Designing a nanobody against TusB from Nitrincola

The target is TusB, a small subunit of a bacterial sulfurtransferase complex, here from Nitrincola. Its binding site lies mostly near the C-terminus, where a helical stretch with several hydrophobic side chains runs through a short loop into a beta strand.

Target sequence: MTTLHTLNQAPSNVNLMQSCVGSLQPDDTLLLIEDGVYWLLNTHRAKLPAALKIKALRLDAQARGLTPLVSEVDLIEMDEFINLSVLHNKIVSWF

Starting nanobody: QVQLQESGGGLVQAGGSLRLSCAASGRTFRIYFAGWFRQAPGTEREFVAAIMPRDGNTYYADSVKGRFTISIDKAKNTVYLQMNSLKPEDTAVYYCAALAYEGENEMYAYWGQGTQVTVSS

Computed backbone of the complex, before any changes:
């Protein structure tokens, strides 16, 4: 069993991200939602482990104008979120 | 502790309709998403449709858009999949799935046992 972690706070809340990363196990995935999608900007992403499996909702990135600034492979639609939730079986929300 | 029970599957001719139901029972809980997946022999399980009960937003796989409609009766904790204009390629076991909170910040996926839908040409 692996865990899908969701996180909704911008990089101004460093402590929340630090707590989330500290709890990750191998093969866990981090999904950024709402303001959390700002973590994918290069300067913020560089502060996170390079091997971290990280995704973000396209809807939230689009709403914030981030789509041209982040890697396309990191953006997912809602149906892929549902697939990841099934794959991992357990979801923990960081807010 | 959440149990999901599907019903409504069966045999139908192409062009026909079926309505699947998924009733949730057990401990009272908040559902984040509820939906349907399907699996035909020799294939991977694939997403069909989902609904977010809090705001009513719905999501569909491209292969079923315009033909299938998902809905929920919150009072009965029951999710429905109305399947119209059925095609032989819709033949599969349909699984109800739900993501439900188990506390304040953890959710778990729950699965039904599956119901067979067979569409004859």
């Amino acid at each position: 069993m692996t865990t899908l972690h969701t996180l909704n706070q911008a990089p101004s809340n460093v402590n929340l991200m630090q707590s989330c990363v500290g709890s990750l196990q191998p093969d866990d995935t981090l999904l950024l939602i709402e303001d959390g999608v700002y973590w994918l900007l290069n300067t913020h992403r560089a502060k996170l482990p390079a091997a971290l499996k990280i995704k973000a909702l396209r809807l939230d990135a689009q709403a914030r104008g981030l789509t041209p600034l982040v890697s396309e492979v990191d953006l997912i639609e809602m149906d892929e979120f549902i697939n990841l939730s099934v794959l991992h079986n357990k979801i923990v929300s960081w807010f | 502790q959440v149990q999901l029970q599907e019903s409504g599957g069966g045999l139908v001719q192409a062009g026909g309709s079926l309505r699947l139901s998924c009733a949730a029972s057990g401990r009272t809980f908040r559902i984040y998403f509820a939906g349907w997946f399907r699996q035909a022999p020799g294939t991977e399980r694939e997403f069909v449709a989902a609904i977010m009960p809090r705001d009513g937003n719905t999501y569909y796989a491209d292969s079923v858009k315009g033909r299938f409609t998902i809905s929920i009766d919150k009072a009965k904790n029951t999710v429905y999949l109305q399947m119209n204009s059925l095609k032989p390629e819709d033949t599969a076991v349909y699984y109800c799935a739900a993501l439900a909170y188990e506390g304040e910040n953890e959710m778990y996926a729950y699965w039904g046992q599956g119901t067979q839908v067979t569409v004859s040409s």

Numbering is sequential along each chain, with no antibody scheme applied. All structures and binding outcomes here come from computational prediction, and none has been measured.

At the start, the nanobody's Tyr32 and Phe33 (CDR1), Tyr59 (CDR2), and Phe37, Phe47 and Trp111 (framework) cover the target's helical stretch from Met78 to Val86. CDR3 runs alongside the loop and strand, making backbone hydrogen bonds to the target's Asn89, Ile91 and Ser93. Every change is in the nanobody, and each mutant is built on the best design so far and compared with it.

The first mutant changes phenylalanine 33 to tyrosine, in CDR1, where the ring rests on the target's Ile82. This is predicted to be strongly deleterious, so Phe33 stays. The tyrosine still meets Ile82 and also packs against and hydrogen bonds to the target's Ser85, while the nanobody's Ala109 loses its packing on the target's Asn89. The contacts hardly explain so large a drop, though the hydroxyl may be awkward to bury in this snug, largely nonpolar spot.

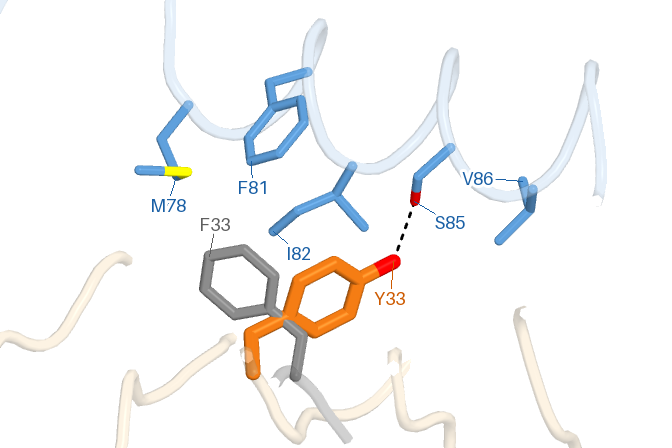
Phenylalanine 33 to tyrosine near the target's Ile82 and Ser85, with the old side chain gray, the new one orange and target residues blue. Here and below, any dashes link polar atoms that lie close in one sampled model; a bond that most other predictions lack is treated as absent in the text.

Next is methionine 107 to arginine, in CDR3. The methionine lies against the target's Ile91 and pairs with it through the backbone. The mutant comes out ahead in the prediction and becomes the best design so far. Arginine retains both interactions and adds a hydrogen bond to the target's Ser93. Its long aliphatic stem probably stands in for methionine, while its polar tip does something methionine cannot.

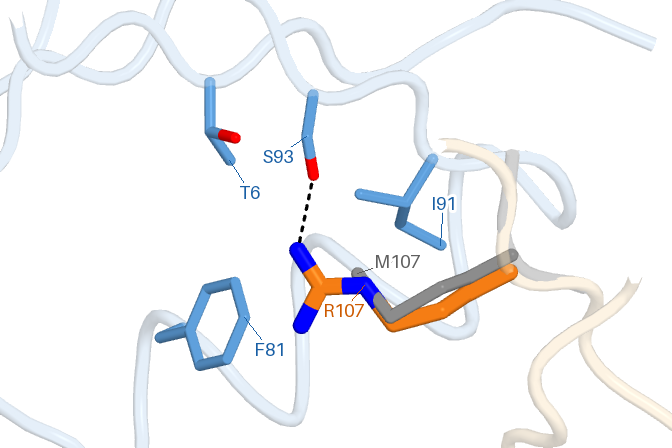
Methionine 107 to arginine, with the target's Thr6, Phe81, Ile91 and Ser93.

Further along CDR3 comes alanine 109 to proline. The alanine touches the target's Val86 and Asn89 and makes a backbone hydrogen bond to the latter. The modelled interface improves, and Pro109 is carried forward. Proline has no amide hydrogen and the bond disappears, but both packing contacts survive, and the nanobody's Phe37 now reaches the target's Ile82. A stiffer loop and a close nonpolar fit plausibly outweigh the lost bond.

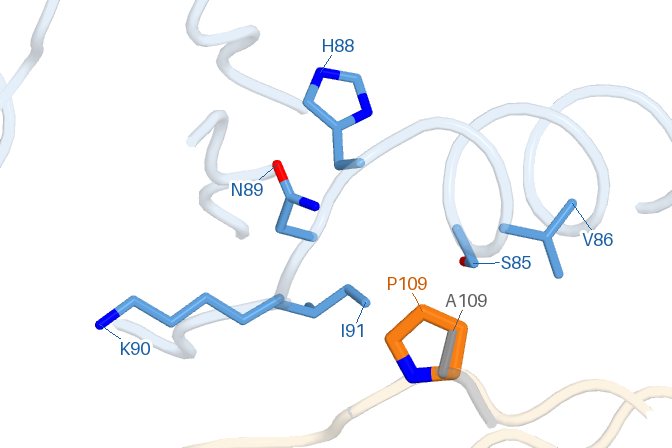
Alanine 109 to proline beside the target's Val86, His88 and Asn89.

In CDR2, methionine 52 only grazes the target's Met78. Changing it to phenylalanine is predicted to be neutral and is not kept. The ring settles against the target's Met78, Phe81 and Ile82, while the nanobody's Phe37 loses touch with Ile82. The gain and loss may roughly cancel.

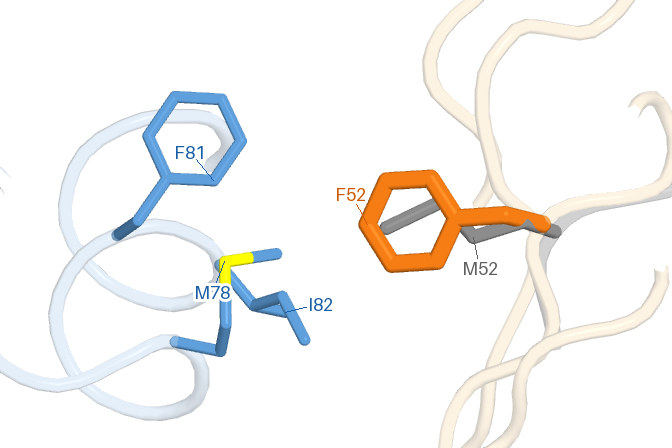
Methionine 52 to phenylalanine, with the target's Met78, Phe81 and Ile82.

The next mutant combines alanine 50 to proline and tyrosine 59 to valine in CDR2 with leucine 99 to phenylalanine and glutamate 106 to valine in CDR3. On the target, Ala50 just brushes Ile82, Tyr59 covers Met78 and Ile82, Leu99 meets Ser85 and Ile91, and Glu106 forms a salt bridge with Lys90. The calculation heavily disfavors this set, and it is dropped. Pro50 packs against Ile82 and Phe99 keeps leucine's partners, but Val59 falls out of contact and Val106 merely leans on Lys90. The nanobody shifts, and its Tyr32 and Phe33 lose contacts with the helix. Losing the ring and the charge pair could both matter, but no single change can be blamed.

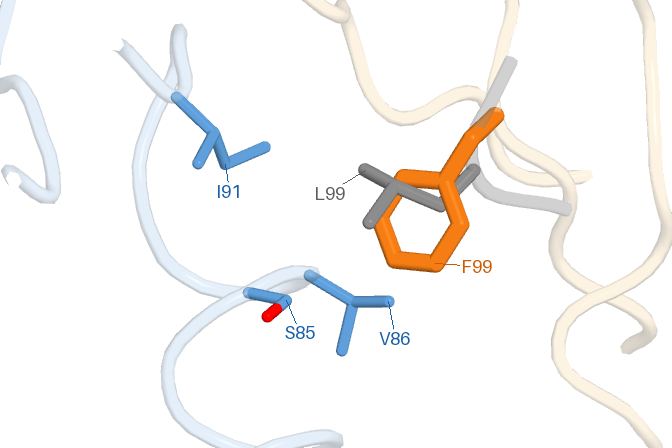
Leucine 99 to phenylalanine, with the target's Ser85, Val86 and Ile91.

Asparagine 105 to serine alters a CDR3 residue that bonds to the backbone of the target's Ser93 and touches its Phe95. The prediction is essentially unchanged, so the best design so far stands. Serine keeps the backbone bond and gives up Phe95, suggesting that the main chain does most of the work here.

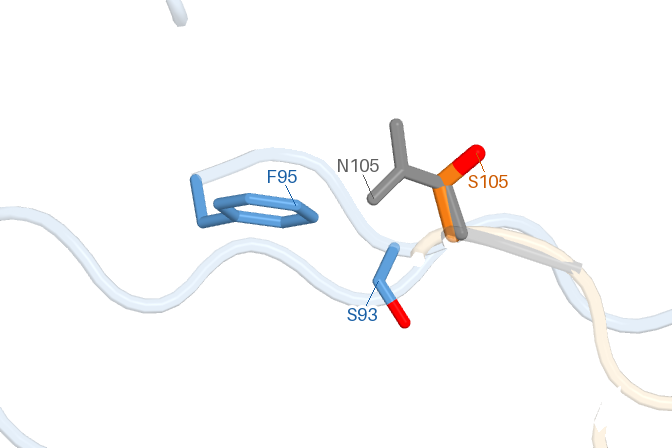
Asparagine 105 to serine, with the target's Ser93 and Phe95.

Another mutant carries threonine 28 to asparagine, methionine 52 to phenylalanine, asparagine 105 to threonine and arginine 107 to methionine. Thr28, in CDR1, has no lasting target contact and Met52 skims the target's Met78. Asn105 engages the target's Ser93 and Phe95, and Arg107 its Ile91 and Ser93. By the model, this mutant is much less likely to bind, and it is discarded. Asn28 stays clear, Phe52 packs as it did alone, and Thr105 keeps asparagine's contacts. Met107 lacks the hydrogen bond to Ser93, and the nanobody's Tyr59 and Val-facing neighbor Leu99 lose the target's Ile82 and Ser85, respectively. Undoing the arginine probably contributes, although the changes are not separated here.

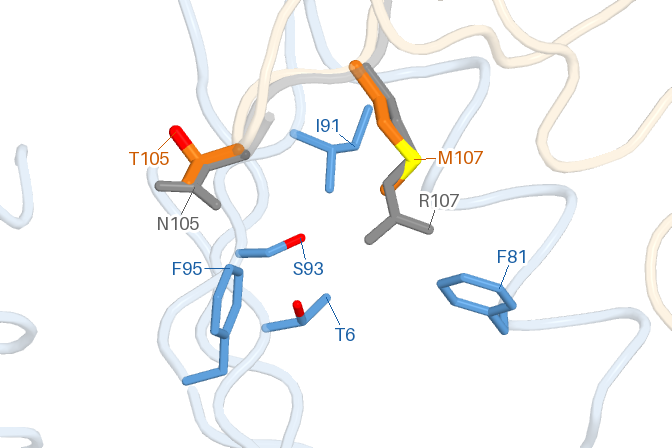
Arginine 107 to methionine and asparagine 105 to threonine, with the target's Ile91, Ser93 and Phe95.

Tyrosine 108 to glutamate replaces a CDR3 ring that lies against the target's Lys90. It comes out behind in the prediction, and Tyr108 remains. Despite its opposite charge, the glutamate forms no salt bridge with Lys90 and only brushes the target's Asn89. The lysine, already paired with the nanobody's Glu106, seems better served by a ring along its hydrocarbon stem.

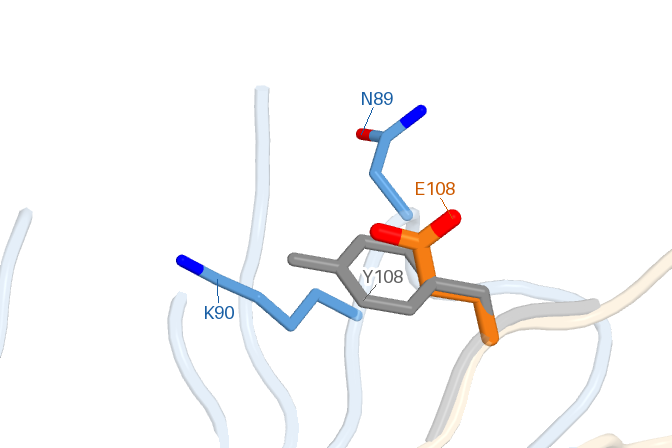
Tyrosine 108 to glutamate, with the target's Asn89 and Lys90.

Asparagine 57 to alanine affects a CDR2 residue with no consistent hold on the target. The calculation is indifferent, and the change is left out. Alanine makes no steady contact either, which presumably explains the result.

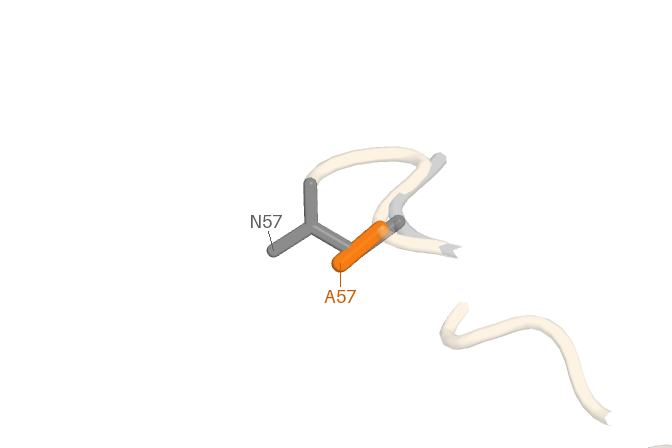
Asparagine 57 to alanine, with no target residue close enough to draw.

Alanine 100, in CDR3, also sits off the interface. With alanine 100 changed to isoleucine, the modelled interface is about as good as before, so alanine stays. The larger side chain finds no partner. The nanobody's Arg107 gains a hydrogen bond to the target's Thr6, apparently without much effect.

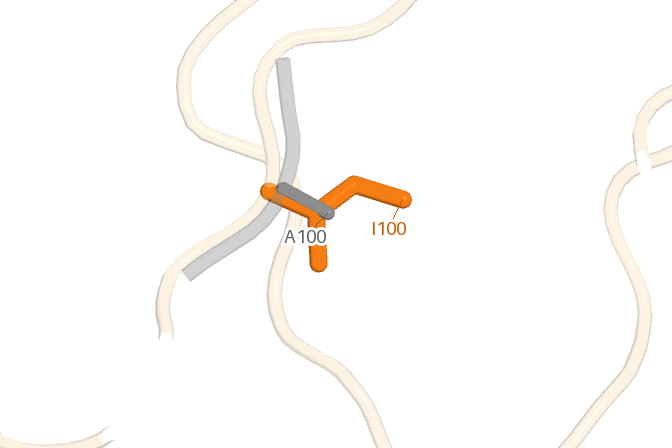
Alanine 100 to isoleucine, with no target residue near enough to show.

Next come phenylalanine 33 to aspartate, leucine 99 to glycine, glutamate 106 to phenylalanine and arginine 107 to lysine, all together. On the target, Phe33 by now covers Ile82, Ser85 and Val86, Leu99 meets Ser85 and Ile91, Glu106 pairs with Lys90, and Arg107 holds Ile91 and Ser93. The combination is predicted to be severely deleterious and is set aside. The model cannot place this nanobody reliably, so new contacts cannot be read. Putting a charge against the hydrophobic helix, removing the leucine side chain and giving up the salt bridge are all plausible costs.

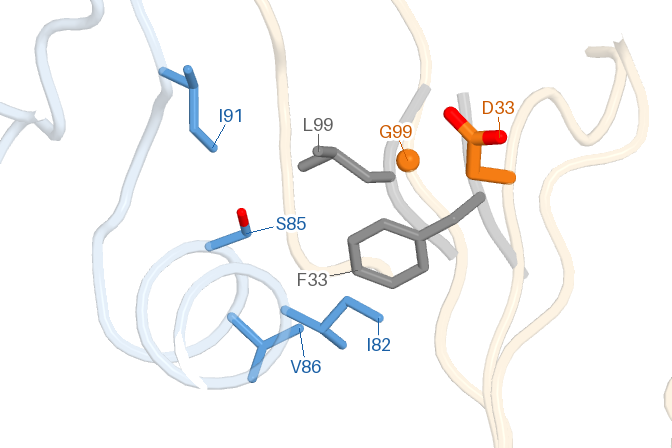
Phenylalanine 33 to aspartate and leucine 99 to glycine, laid onto the earlier design's pose beside the target's Ile82, Ser85, Val86 and Ile91.

A further mutant has phenylalanine 33 to tryptophan, tyrosine 59 to threonine, leucine 99 to isoleucine and glutamate 106 to aspartate. The original residues contact the target's Ile82, Ser85 and Val86 (Phe33), Met78 and Ile82 (Tyr59), Ser85 and Ile91 (Leu99), and Lys90 (Glu106). It falls far behind in the prediction and is not kept. No trustworthy binding arrangement emerges. Tryptophan may be too bulky, and threonine or aspartate too short, but these effects cannot be told apart.

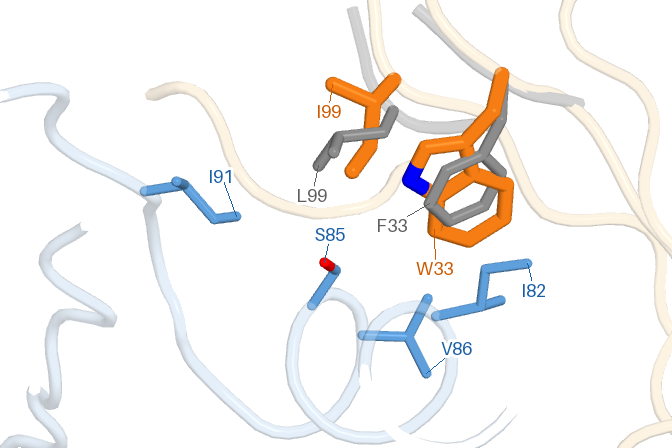
Phenylalanine 33 to tryptophan and leucine 99 to isoleucine, overlaid on the earlier design's pose with the target's Ile82, Ser85, Val86 and Ile91.

Tyrosine 32 to phenylalanine is then tried with methionine 52 to phenylalanine, leucine 99 to valine and asparagine 105 to serine. On the target, Tyr32 rests on Phe81, Met52 grazes Met78, Leu99 touches Ser85 and Ile91, and Asn105 meets Ser93 and Phe95. The calculation favors this mutant, and it becomes the best design so far. Phe32 stays on Phe81, Phe52 covers Met78 and Ile82, Val99 retains only Ser85, and Ser105 keeps just the backbone bond to Ser93. The nanobody's Ala50 now packs against Ile82 as Phe37 lets go of it, and Arg107 hydrogen bonds to the target's Thr6. The changes at 52 and 105 were each neutral alone, so the gain may come from the other two or from the combination, perhaps through a better fit on the helix.

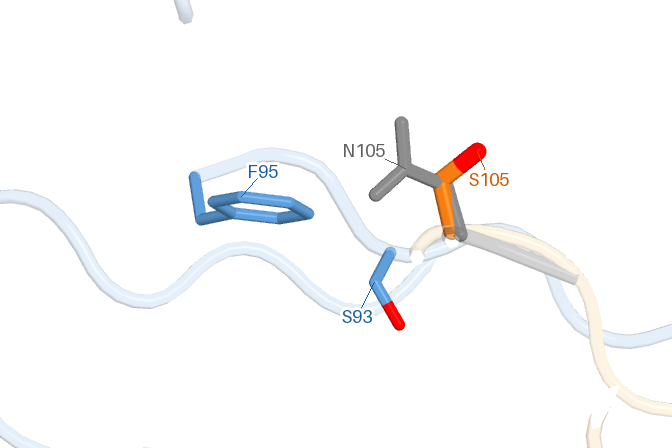
Asparagine 105 to serine in the combined mutant, with the target's Ser93 and Phe95.

Proline 109 to serine replaces the ring nestled against the target's Val86 and Asn89. The modelled interface deteriorates, and proline is retained. Serine restores the backbone bond to Asn89 and adds a hydrogen bond to the backbone of the target's His88, while the nanobody's Glu106 also packs against the target's Lys90. Proline's packing is gone, however. With both alanine and serine trailing proline, rigidity and shape appear to matter more here than hydrogen bonding.

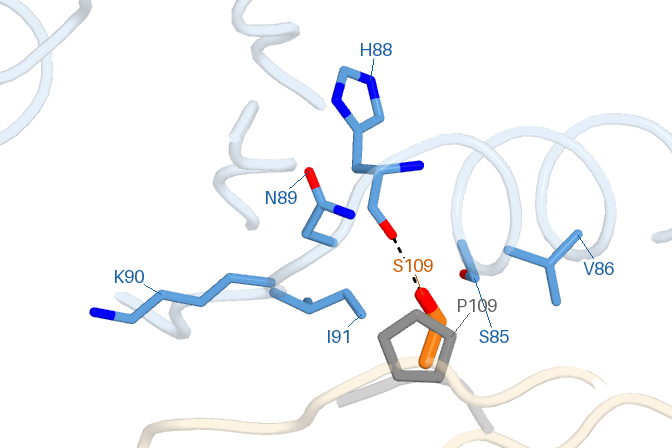
Proline 109 to serine beside the target's Val86, His88 and Asn89.

Proline 53 to aspartate changes a CDR2 residue that makes no regular contact with the target. This is predicted to be neutral and is not adopted. The aspartate stays off the target too, so its charge probably has little to act on.

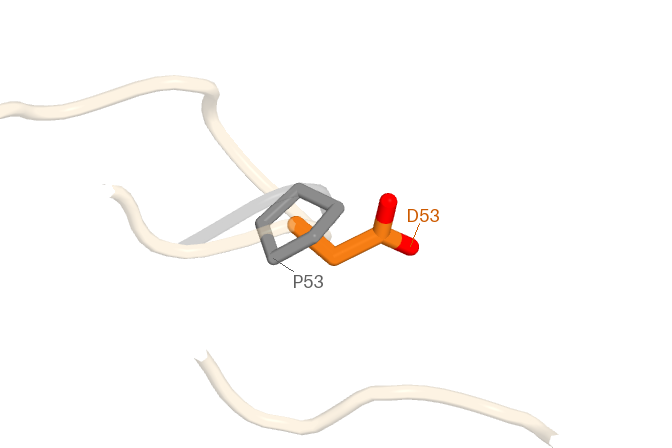
Proline 53 to aspartate, with no target residue within drawing range.

Another combination is phenylalanine 33 to methionine, tyrosine 59 to phenylalanine, serine 105 to asparagine and tyrosine 108 to tryptophan. On the target, Phe33 sits on Ile82, Ser85 and Val86, Tyr59 on Met78 and Ile82, and Tyr108 on Lys90, while Ser105 bonds to the Ser93 backbone. The model finds it far less likely to bind, so none of the changes is kept. Its position on the target is too uncertain to assign contacts. Losing Phe33 is a reasonable suspect given the tyrosine result, but the other changes could share the blame.

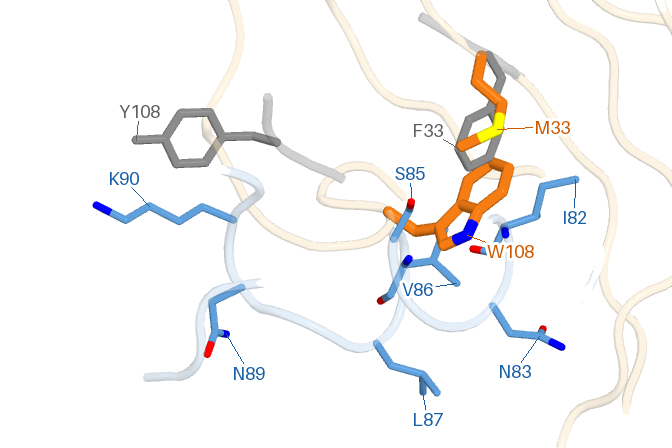
Phenylalanine 33 to methionine and tyrosine 108 to tryptophan, superimposed on the earlier design's pose near the target's Ile82, Ser85, Val86 and Lys90.

The best design overall carries Phe32, Phe52, Val99, Ser105, Arg107 and Pro109. It comes out far ahead of the starting nanobody in the prediction, with a confidently modelled interface.

Final nanobody: QVQLQESGGGLVQAGGSLRLSCAASGRTFRIFFAGWFRQAPGTEREFVAAIFPRDGNTYYADSVKGRFTISIDKAKNTVYLQMNSLKPEDTAVYYCAAVAYEGESERYPYWGQGTQVTVSS

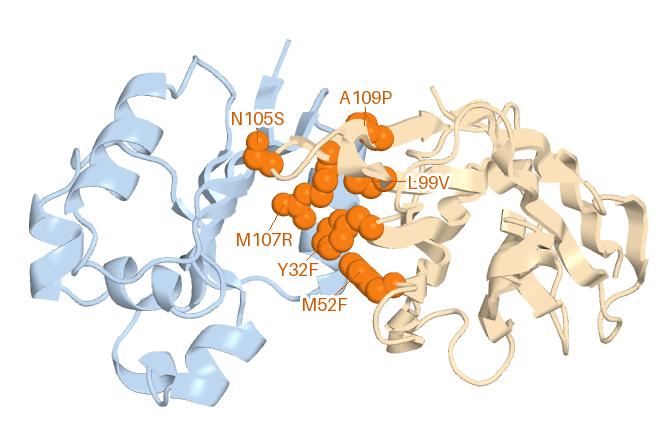
The whole final complex, with the target pale blue, the nanobody pale orange and the side chains that differ from the start as orange spheres.

Against this target, the predictions favor a largely aromatic surface over the helical Met78, Phe81, Ile82 and Val86, supplied by nanobody positions 32, 33, 37, 47, 52, 59 and 111, with a modest aliphatic residue at 99. Along the strand, they favor CDR3 backbone pairing with the target's Ile91 and Ser93, arginine at 107 to combine packing with hydrogen bonding, and proline at 109 against the target's Val86 and Asn89. In the best design, the target's Lys90 gets both a salt bridge from Glu106 and a ring from Tyr108. Single changes at nanobody positions 53, 57, 100 and 105 make little predicted difference.

The predictions argue against trading the ring at 108 or the proline at 109 for a polar side chain, and against replacing Phe33. Every mutant lacking Phe33 fares much worse in the model, though only tyrosine is tested alone. The same caution applies to Tyr59 and Glu106, on weaker evidence, because they change only in combinations.